Our starting design is a 68-residue helical minibinder, set against a VapC9 PIN-like domain-containing protein from Archaea.

Here is the target: MQEILVDACGWAALIEGRINLDHGMQSVVGPFQLILLDTVEAELVKLEEKNRSNLLLDLLRQKAQIMEAKEGHGKHTDDQLFVIAKEKDIPVLTIDKELKKRLHHAGCSVIEVLGGKRLRLIE

And here is the binder: SLSPARRRALREYRAYLEKAERVAENFGYTYEEQIRILENYLAKARDPDLRAIDRIFIRRAKAKLRAQ

Backbone model:
Amino acid sequence: MQEILVDACGWAALIEGRINLDHGMQSVVGPFQLILLDTVEAELVKLEEKNRSNLLLDLLRQKAQIMEAKEGHGKHTDDQLFVIAKEKDIPVLTIDKELKKRLHHAGCSVIEVLGGKRLRLIE
Amino acid sequence: SLSPARRRALREYRAYLEKAERVAENFGYTYEEQIRILENYLAKARDPDLRAIDRIFIRRAKAKLRAQ
Repeated sequence: MQEILVDACGWAALIEGRINLDHGMQSVVGPFQLILLDTVEAELVKLEEKNRSNLLLDLLRQKAQIMEAKEGHGKHTDDQLFVIAKEKDIPVLTIDKELKKRLHHAGCSVIEVLGGKRLRLIE
Repeated sequence: SLSPARRRALREYRAYLEKAERVAENFGYTYEEQIRILENYLAKARDPDLRAIDRIFIRRAKAKLRAQ
């Protein structure tokens, strides 16, 4: 089962697209498990704050396993995602250009959302 | 009897639930899963207008479940 770290912007891109997440992700990585850092979860709580509920986040929580960020991983979510991806050798779902560049230079895989219609694994 | 600001807030909540409904269908969530999440929201909601909107979406998901 392939673990996948979820960046907030990656989840937002999935939500705005028309992808069947289960089928689309399985086609690029096979059986998978989304991993949601508690700091990324906190970002998503803030983004949904105006909606009087966390329903879109609760959809993610239902599929994802929560992971605690450790103090040694840095304070910013991008740094935490980078360190964990490198330590565990797992892909990050993101559309953030700077994070993608960092991951690529470190030999880490990225899963990106293309045109809101498909997923692509960049190794 | 509702203020313009309150009417706007209720429309925005309804639009948010419609978006979540579409996302859940696109992502392959079952109607049972969708109903469970919405029922948890209904159980926690104190505002009668928000509760009424939650019930609309629960009824929609239950109807879709019966139709499949």

The binder's first helix lies across a hydrophobic patch that includes the target's Ile15, Leu55, Leu56 and Leu59. The following loop and second helix meet the target's stretch from Ser53 to Lys63, and the third helix reaches its Arg52. Every structure and binding outcome here is computed by a predictive model, and none is measured.

We begin with Y41H, in the binder's second helix. Tyr41 rests on the target's Ser53, Leu55 and Asp58, hydrogen bonding to Asp58 and the backbone of Asn54 and Leu55. As long as Y41H is included, the binder is predicted to outbind the starting design by a wide margin. His41 gives up those bonds, forms one to Ser53 and keeps touching Leu55, which the binder's Leu38 now reaches too. The smaller ring may let the helix settle more comfortably. This candidate becomes the current lead.

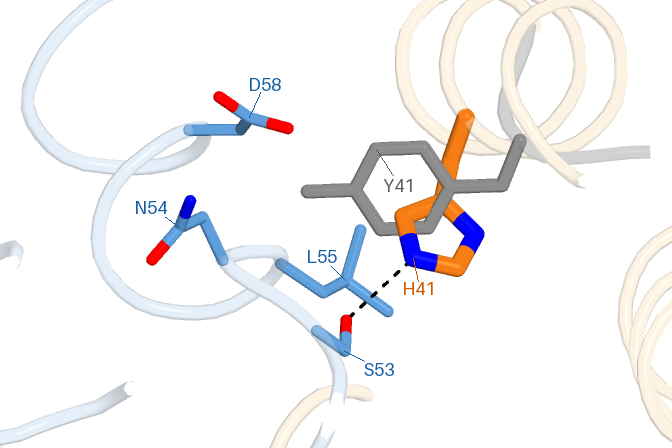
Y41H beside the target's Ser53, Asn54, Leu55 and Asp58, with the old side chain gray, the new one orange and target residues blue. In every panel, a dashed line is a polar contact in that particular model; the description keeps to bonds found in a majority of the models.

Next is L17E, in the first helix, where Leu17 touches the target's Leu55. For predicted binding, L17E is likely a wash. Glu17 still touches Leu55, perhaps because its methylene groups supply what little contact is needed. We keep leucine.

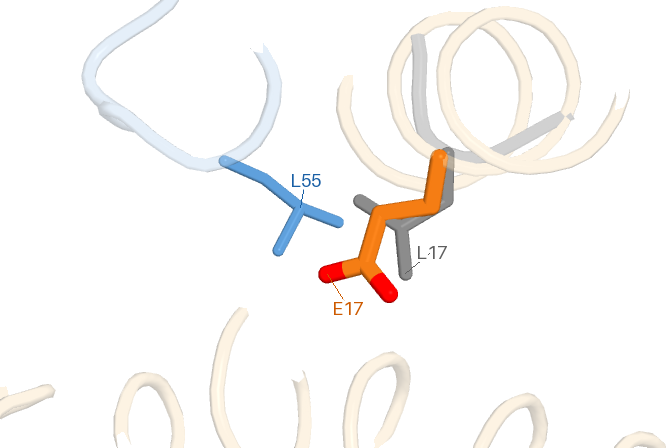
L17E beside the target's Leu55.

A20G removes a methyl group that sits against the target's Leu55 and Leu56. It would seem that A20G leaves predicted affinity lower than the current lead's. Gly20 only grazes those leucines and Leu59. It probably leaves a gap, and glycine also tends to destabilize helices.

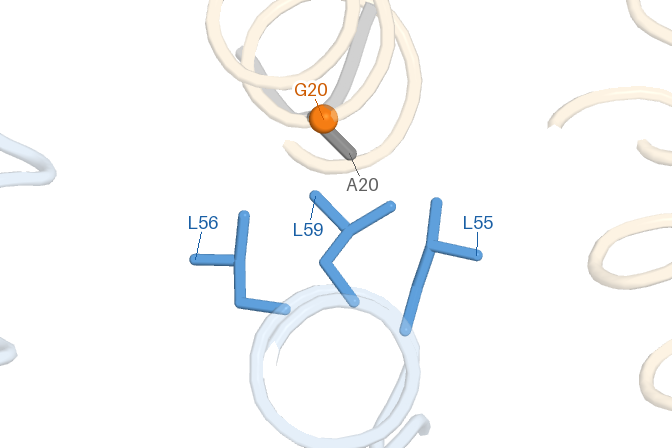
A20G with the target's Leu55, Leu56 and Leu59.

A20M gives that same alanine's place to a long, flexible side chain. Seemingly, this variant's computed affinity matches the current lead's. Met20 keeps both leucine contacts and adds Leu59. The position appears to need some nonpolar side chain, with a methyl being enough, so alanine stays.

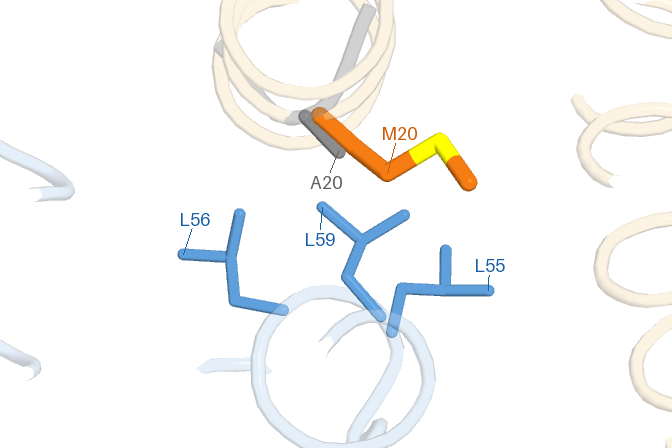
A20M with the target's Leu55, Leu56 and Leu59.

Now take Y29W, in the loop after the first helix. Tyr29 lies against the target's Leu59, Gln62 and Lys63 and hydrogen bonds to the Leu59 backbone. It seems from the model that the Y29W variant binds far less strongly than the current lead. Trp29 retains all these interactions, and the binder's Glu33 gains a salt bridge to Lys63, so the contacts don't explain the drop. The double ring may be too bulky here.

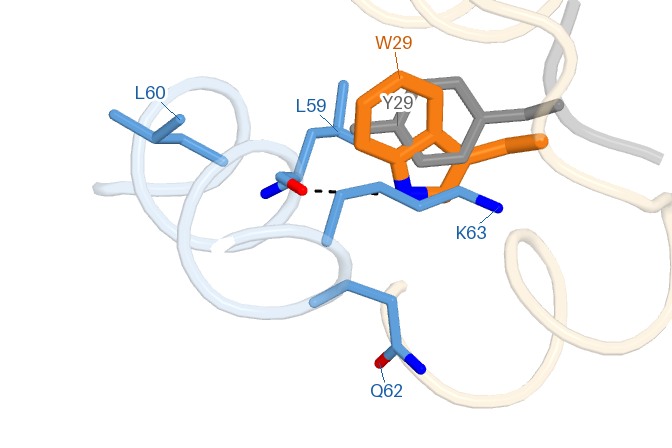
Y29W among the target's Leu59, Leu60, Gln62 and Lys63.

L38I swaps a second-helix leucine, which leans on the target's Leu55, for its isomer. If L38I is applied, binding is expected to go down. Ile38 hardly reaches Leu55, and the binder's Ala20 loses that contact too. Branching closer to the backbone probably gives the wrong shape for this spot.

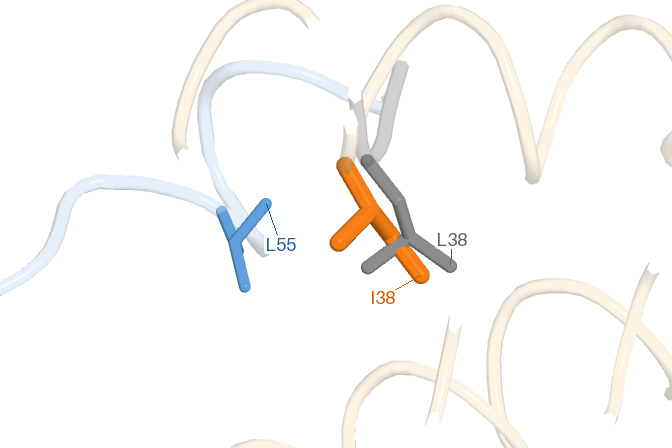
L38I beside the target's Leu55.

Y16L takes us back to the first helix. Tyr16 nestles among the target's Glu48, Asn51, Ser53, Leu55 and Leu56, hydrogen bonding to Glu48 and the backbone of Ser53, Leu55 and Leu56. With Y16L included, the binder is predicted to underperform the current lead. Leu16 touches only Leu56, and the binder's Ala20, Val23 and Ala24 also lose contacts. Tyrosine's ring and hydroxyl seem to anchor the helix in this partly polar pocket.

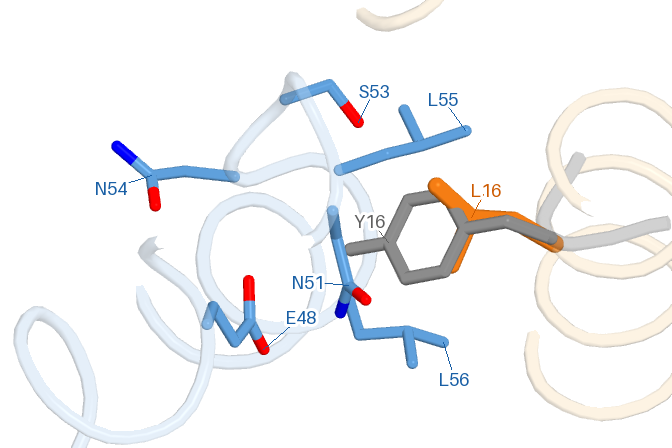
Y16L with the target's Glu48, Asn51, Ser53, Asn54, Leu55 and Leu56.

E33N concerns the second helix, where Glu33 now hydrogen bonds to the target's Gln62. By the model's account, E33N is likely a setback. Asn33 scarcely meets Gln62, and the binder's Lys19 slips off Leu56. Asparagine is polar too, but is probably too short to make the bond.

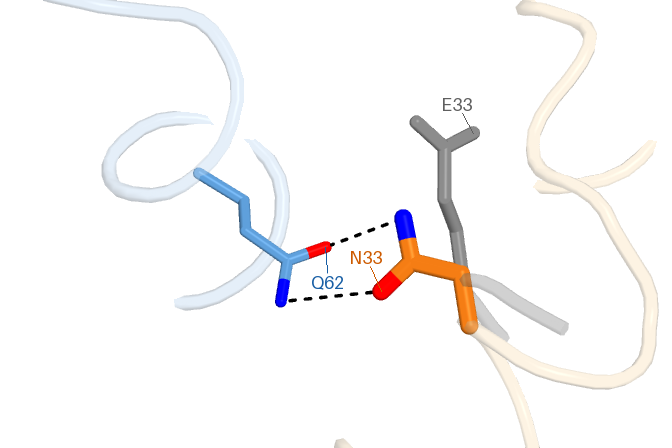
E33N beside the target's Gln62.

Y29F removes the hydroxyl from the loop tyrosine, which touches the target's Leu59, Gln62 and Lys63 and bonds to the Leu59 backbone. It would seem that Y29F leaves predicted affinity higher than the current lead's. Phe29 loses the hydrogen bond but keeps the packing. Meanwhile, the binder's Arg22 bonds to the Ile15 backbone, and its Asn26 meets Ile19 and forms a backbone bond with Leu21. Taken with the tryptophan result, this suggests that a compact, nonpolar ring seats the binder better. The current lead now carries Y41H and Y29F.

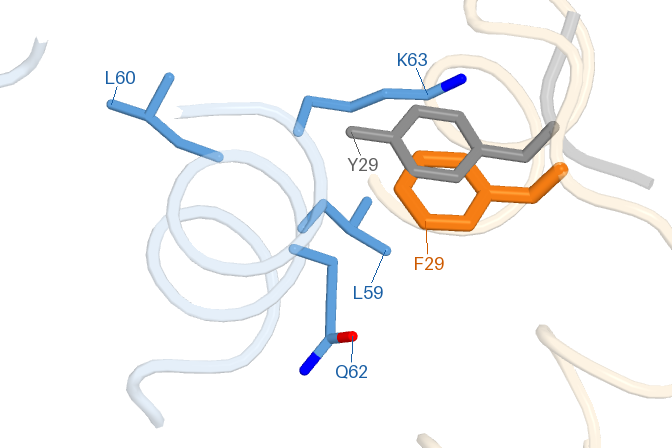
Y29F among the target's Leu59, Leu60, Gln62 and Lys63.

In the third helix, L50V shortens a leucine that only brushes the target's Arg52. Seemingly, this variant's modelled affinity is lower than the current lead's. Val50 makes no lasting target contact, while the binder loses Asp47's salt bridge to Arg52 and Leu38's contact with Leu55. Leucine may work indirectly, holding its neighbors in position.

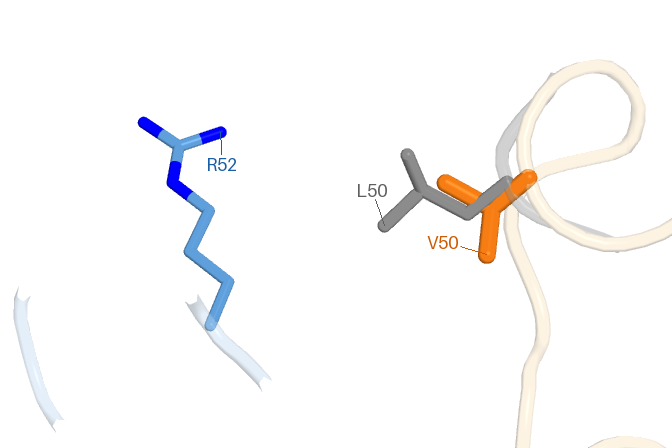
L50V near the target's Arg52.

I37V trims a second-helix residue that presses against the target's Leu59 and Gln62. It seems that the I37V variant binds less strongly than the current lead in the prediction. Val37 keeps Leu59 but loses Gln62, suggesting that isoleucine's extra carbon helps span the two.

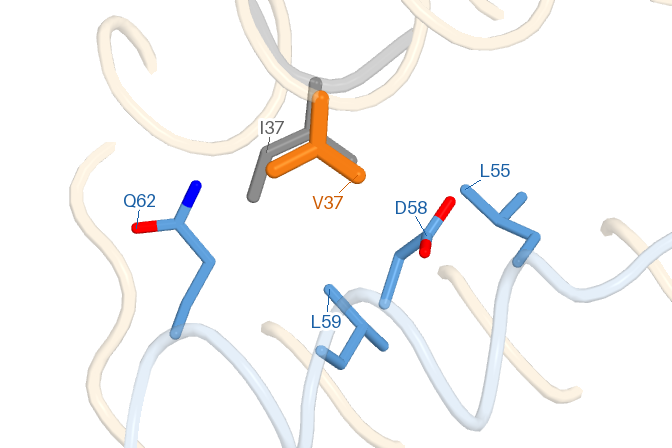
I37V with the target's Leu55, Asp58, Leu59 and Gln62.

N26Q falls late in the first helix, where Asn26 touches the target's Ile19 and shares a backbone hydrogen bond with Leu21. If N26Q is applied, predicted binding stays flat. Gln26 trades those interactions for contact with Arg18, so this edge of the interface appears to tolerate either arrangement. Asparagine remains.

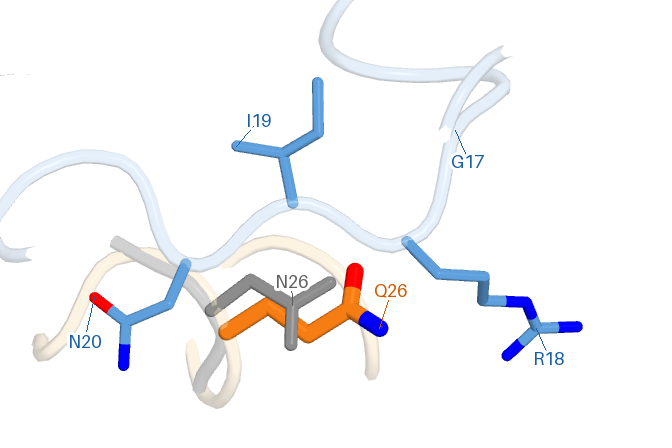
N26Q beside the target's Gly17, Arg18, Ile19 and Asn20.

A24M enlarges a first-helix alanine that touches the target's Leu59. With A24M included, the binder is expected to track the current lead closely. Met24 finds no partner beyond Leu59, and the binder's Leu38 loses Leu55. The added bulk apparently brings no net benefit, and we keep alanine.

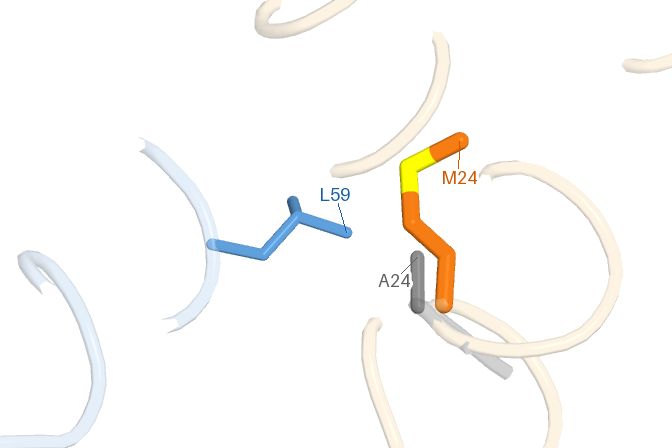
A24M beside the target's Leu59.

K19H replaces a first-helix lysine that forms a salt bridge with the target's Glu16 and lies along Leu56. In the prediction, K19H is likely a wash. His19 loses the salt bridge but packs against Leu56 and Ile15, bonding to the Ile15 backbone. These contacts may offset the losses, which include the target-backbone bonds of the binder's Arg22. Lysine stays.

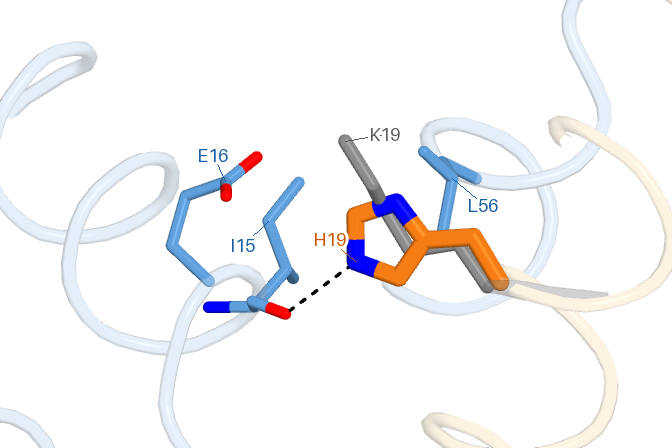
K19H with the target's Ile15, Glu16 and Leu56.

V23W changes a first-helix valine that sits among the target's Ile15, Leu56 and Leu59. It would seem that V23W leaves computed affinity far below the current lead's. Trp23 reaches Trp11 but loses Leu56, and the binder's Phe27 loses contact with Leu14 and its backbone bond to Lys63. The large ring probably crowds a snug site and displaces its neighbors.

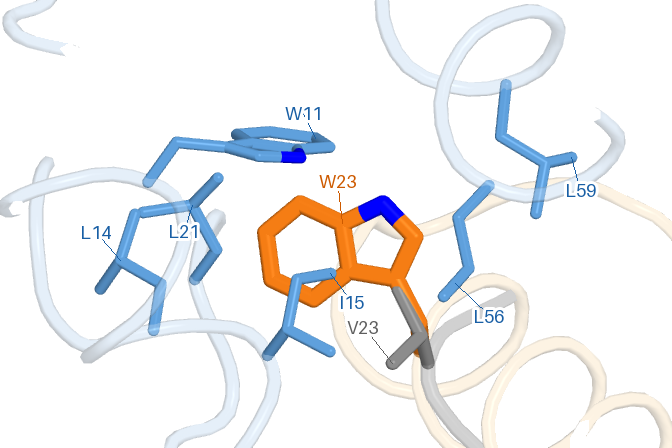
V23W among the target's Trp11, Leu14, Ile15, Leu21, Leu56 and Leu59.

G28Y adds a side chain in the loop, where Gly28 has no consistent target contact. Seemingly, this variant's predicted affinity is lower than the current lead's. Tyr28 touches and hydrogen bonds to the target's Asn20, but the binder's Arg22 loses its bonds to the Ile15 and Gly17 backbone, and Asn26 leaves Ile19. Glycine may permit a turn that tyrosine strains.

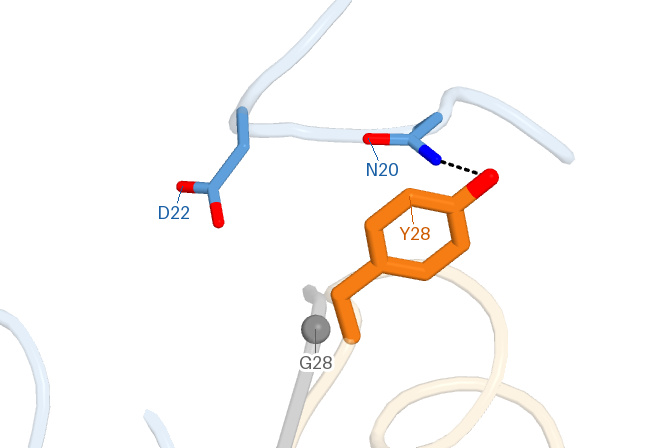
G28Y near the target's Asn20 and Asp22.

K19S returns to the lysine that pairs with the target's Glu16 and touches Leu56. It seems from the model that the K19S variant binds less strongly than the current lead. Ser19 makes only glancing contact with Ile15 and Leu56. The salt bridge and Arg22's bonds disappear, but they did with histidine too, so the likelier problem is that serine is too small to pack here.

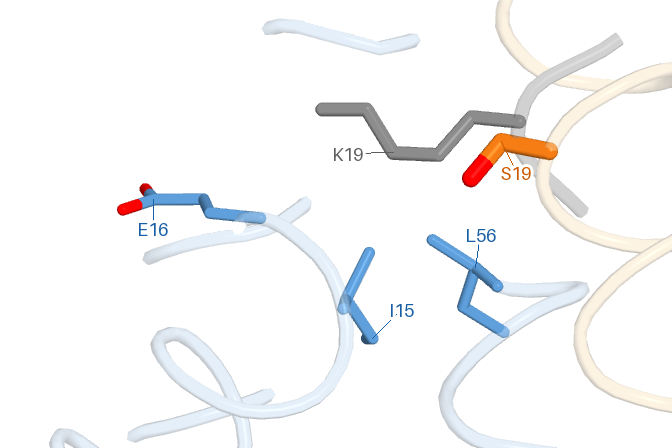
K19S with the target's Ile15, Glu16 and Leu56.

The best design overall therefore carries Y41H and Y29F. It is predicted to bind far better than the starting design, with a confidently modelled interface.

Here is its sequence: SLSPARRRALREYRAYLEKAERVAENFGFTYEEQIRILENHLAKARDPDLRAIDRIFIRRAKAKLRAQ

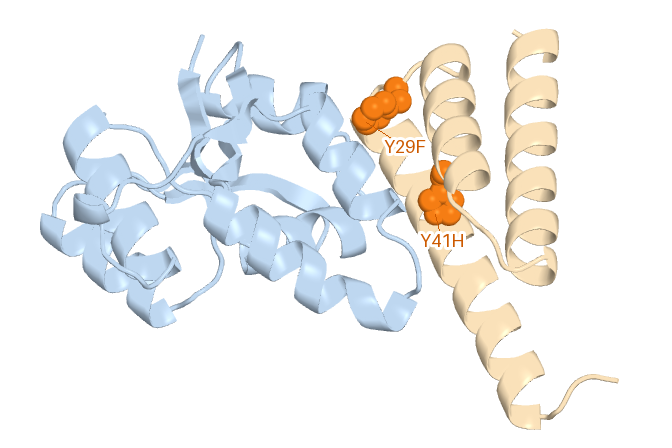
The final complex, with the target pale blue, the binder pale orange and the side chains that differ from the start as orange spheres.

So what does this target want? The predictions favor closely fitted nonpolar side chains over its Ile15, Leu55, Leu56 and Leu59. On the binder, that means Val23, Ile37 and Leu38, with at least a methyl at position 20. Methionine is tolerated at 20 and 24 without gain. Phe27, never varied, extends this surface to the target's Trp11, Leu14 and Leu21, and position 29 does best with phenylalanine.

Around that core, the predictions favor Tyr16 bonding to the target's Glu48 and nearby backbone, His41 beside its Ser53, and Glu33 within reach of its Gln62. Binder position 19 needs enough side chain to reach Leu56, as lysine and histidine have, while 17 and 26 accept the substitutions tried. Gly28 and Leu50 are worth keeping despite touching little. Above all, the predictions argue against tryptophan at 23 or 29, and they also disfavor shortening side chains that only just reach their partners. A new contact, even a hydrogen bond, appears to help only when the surrounding fit is preserved.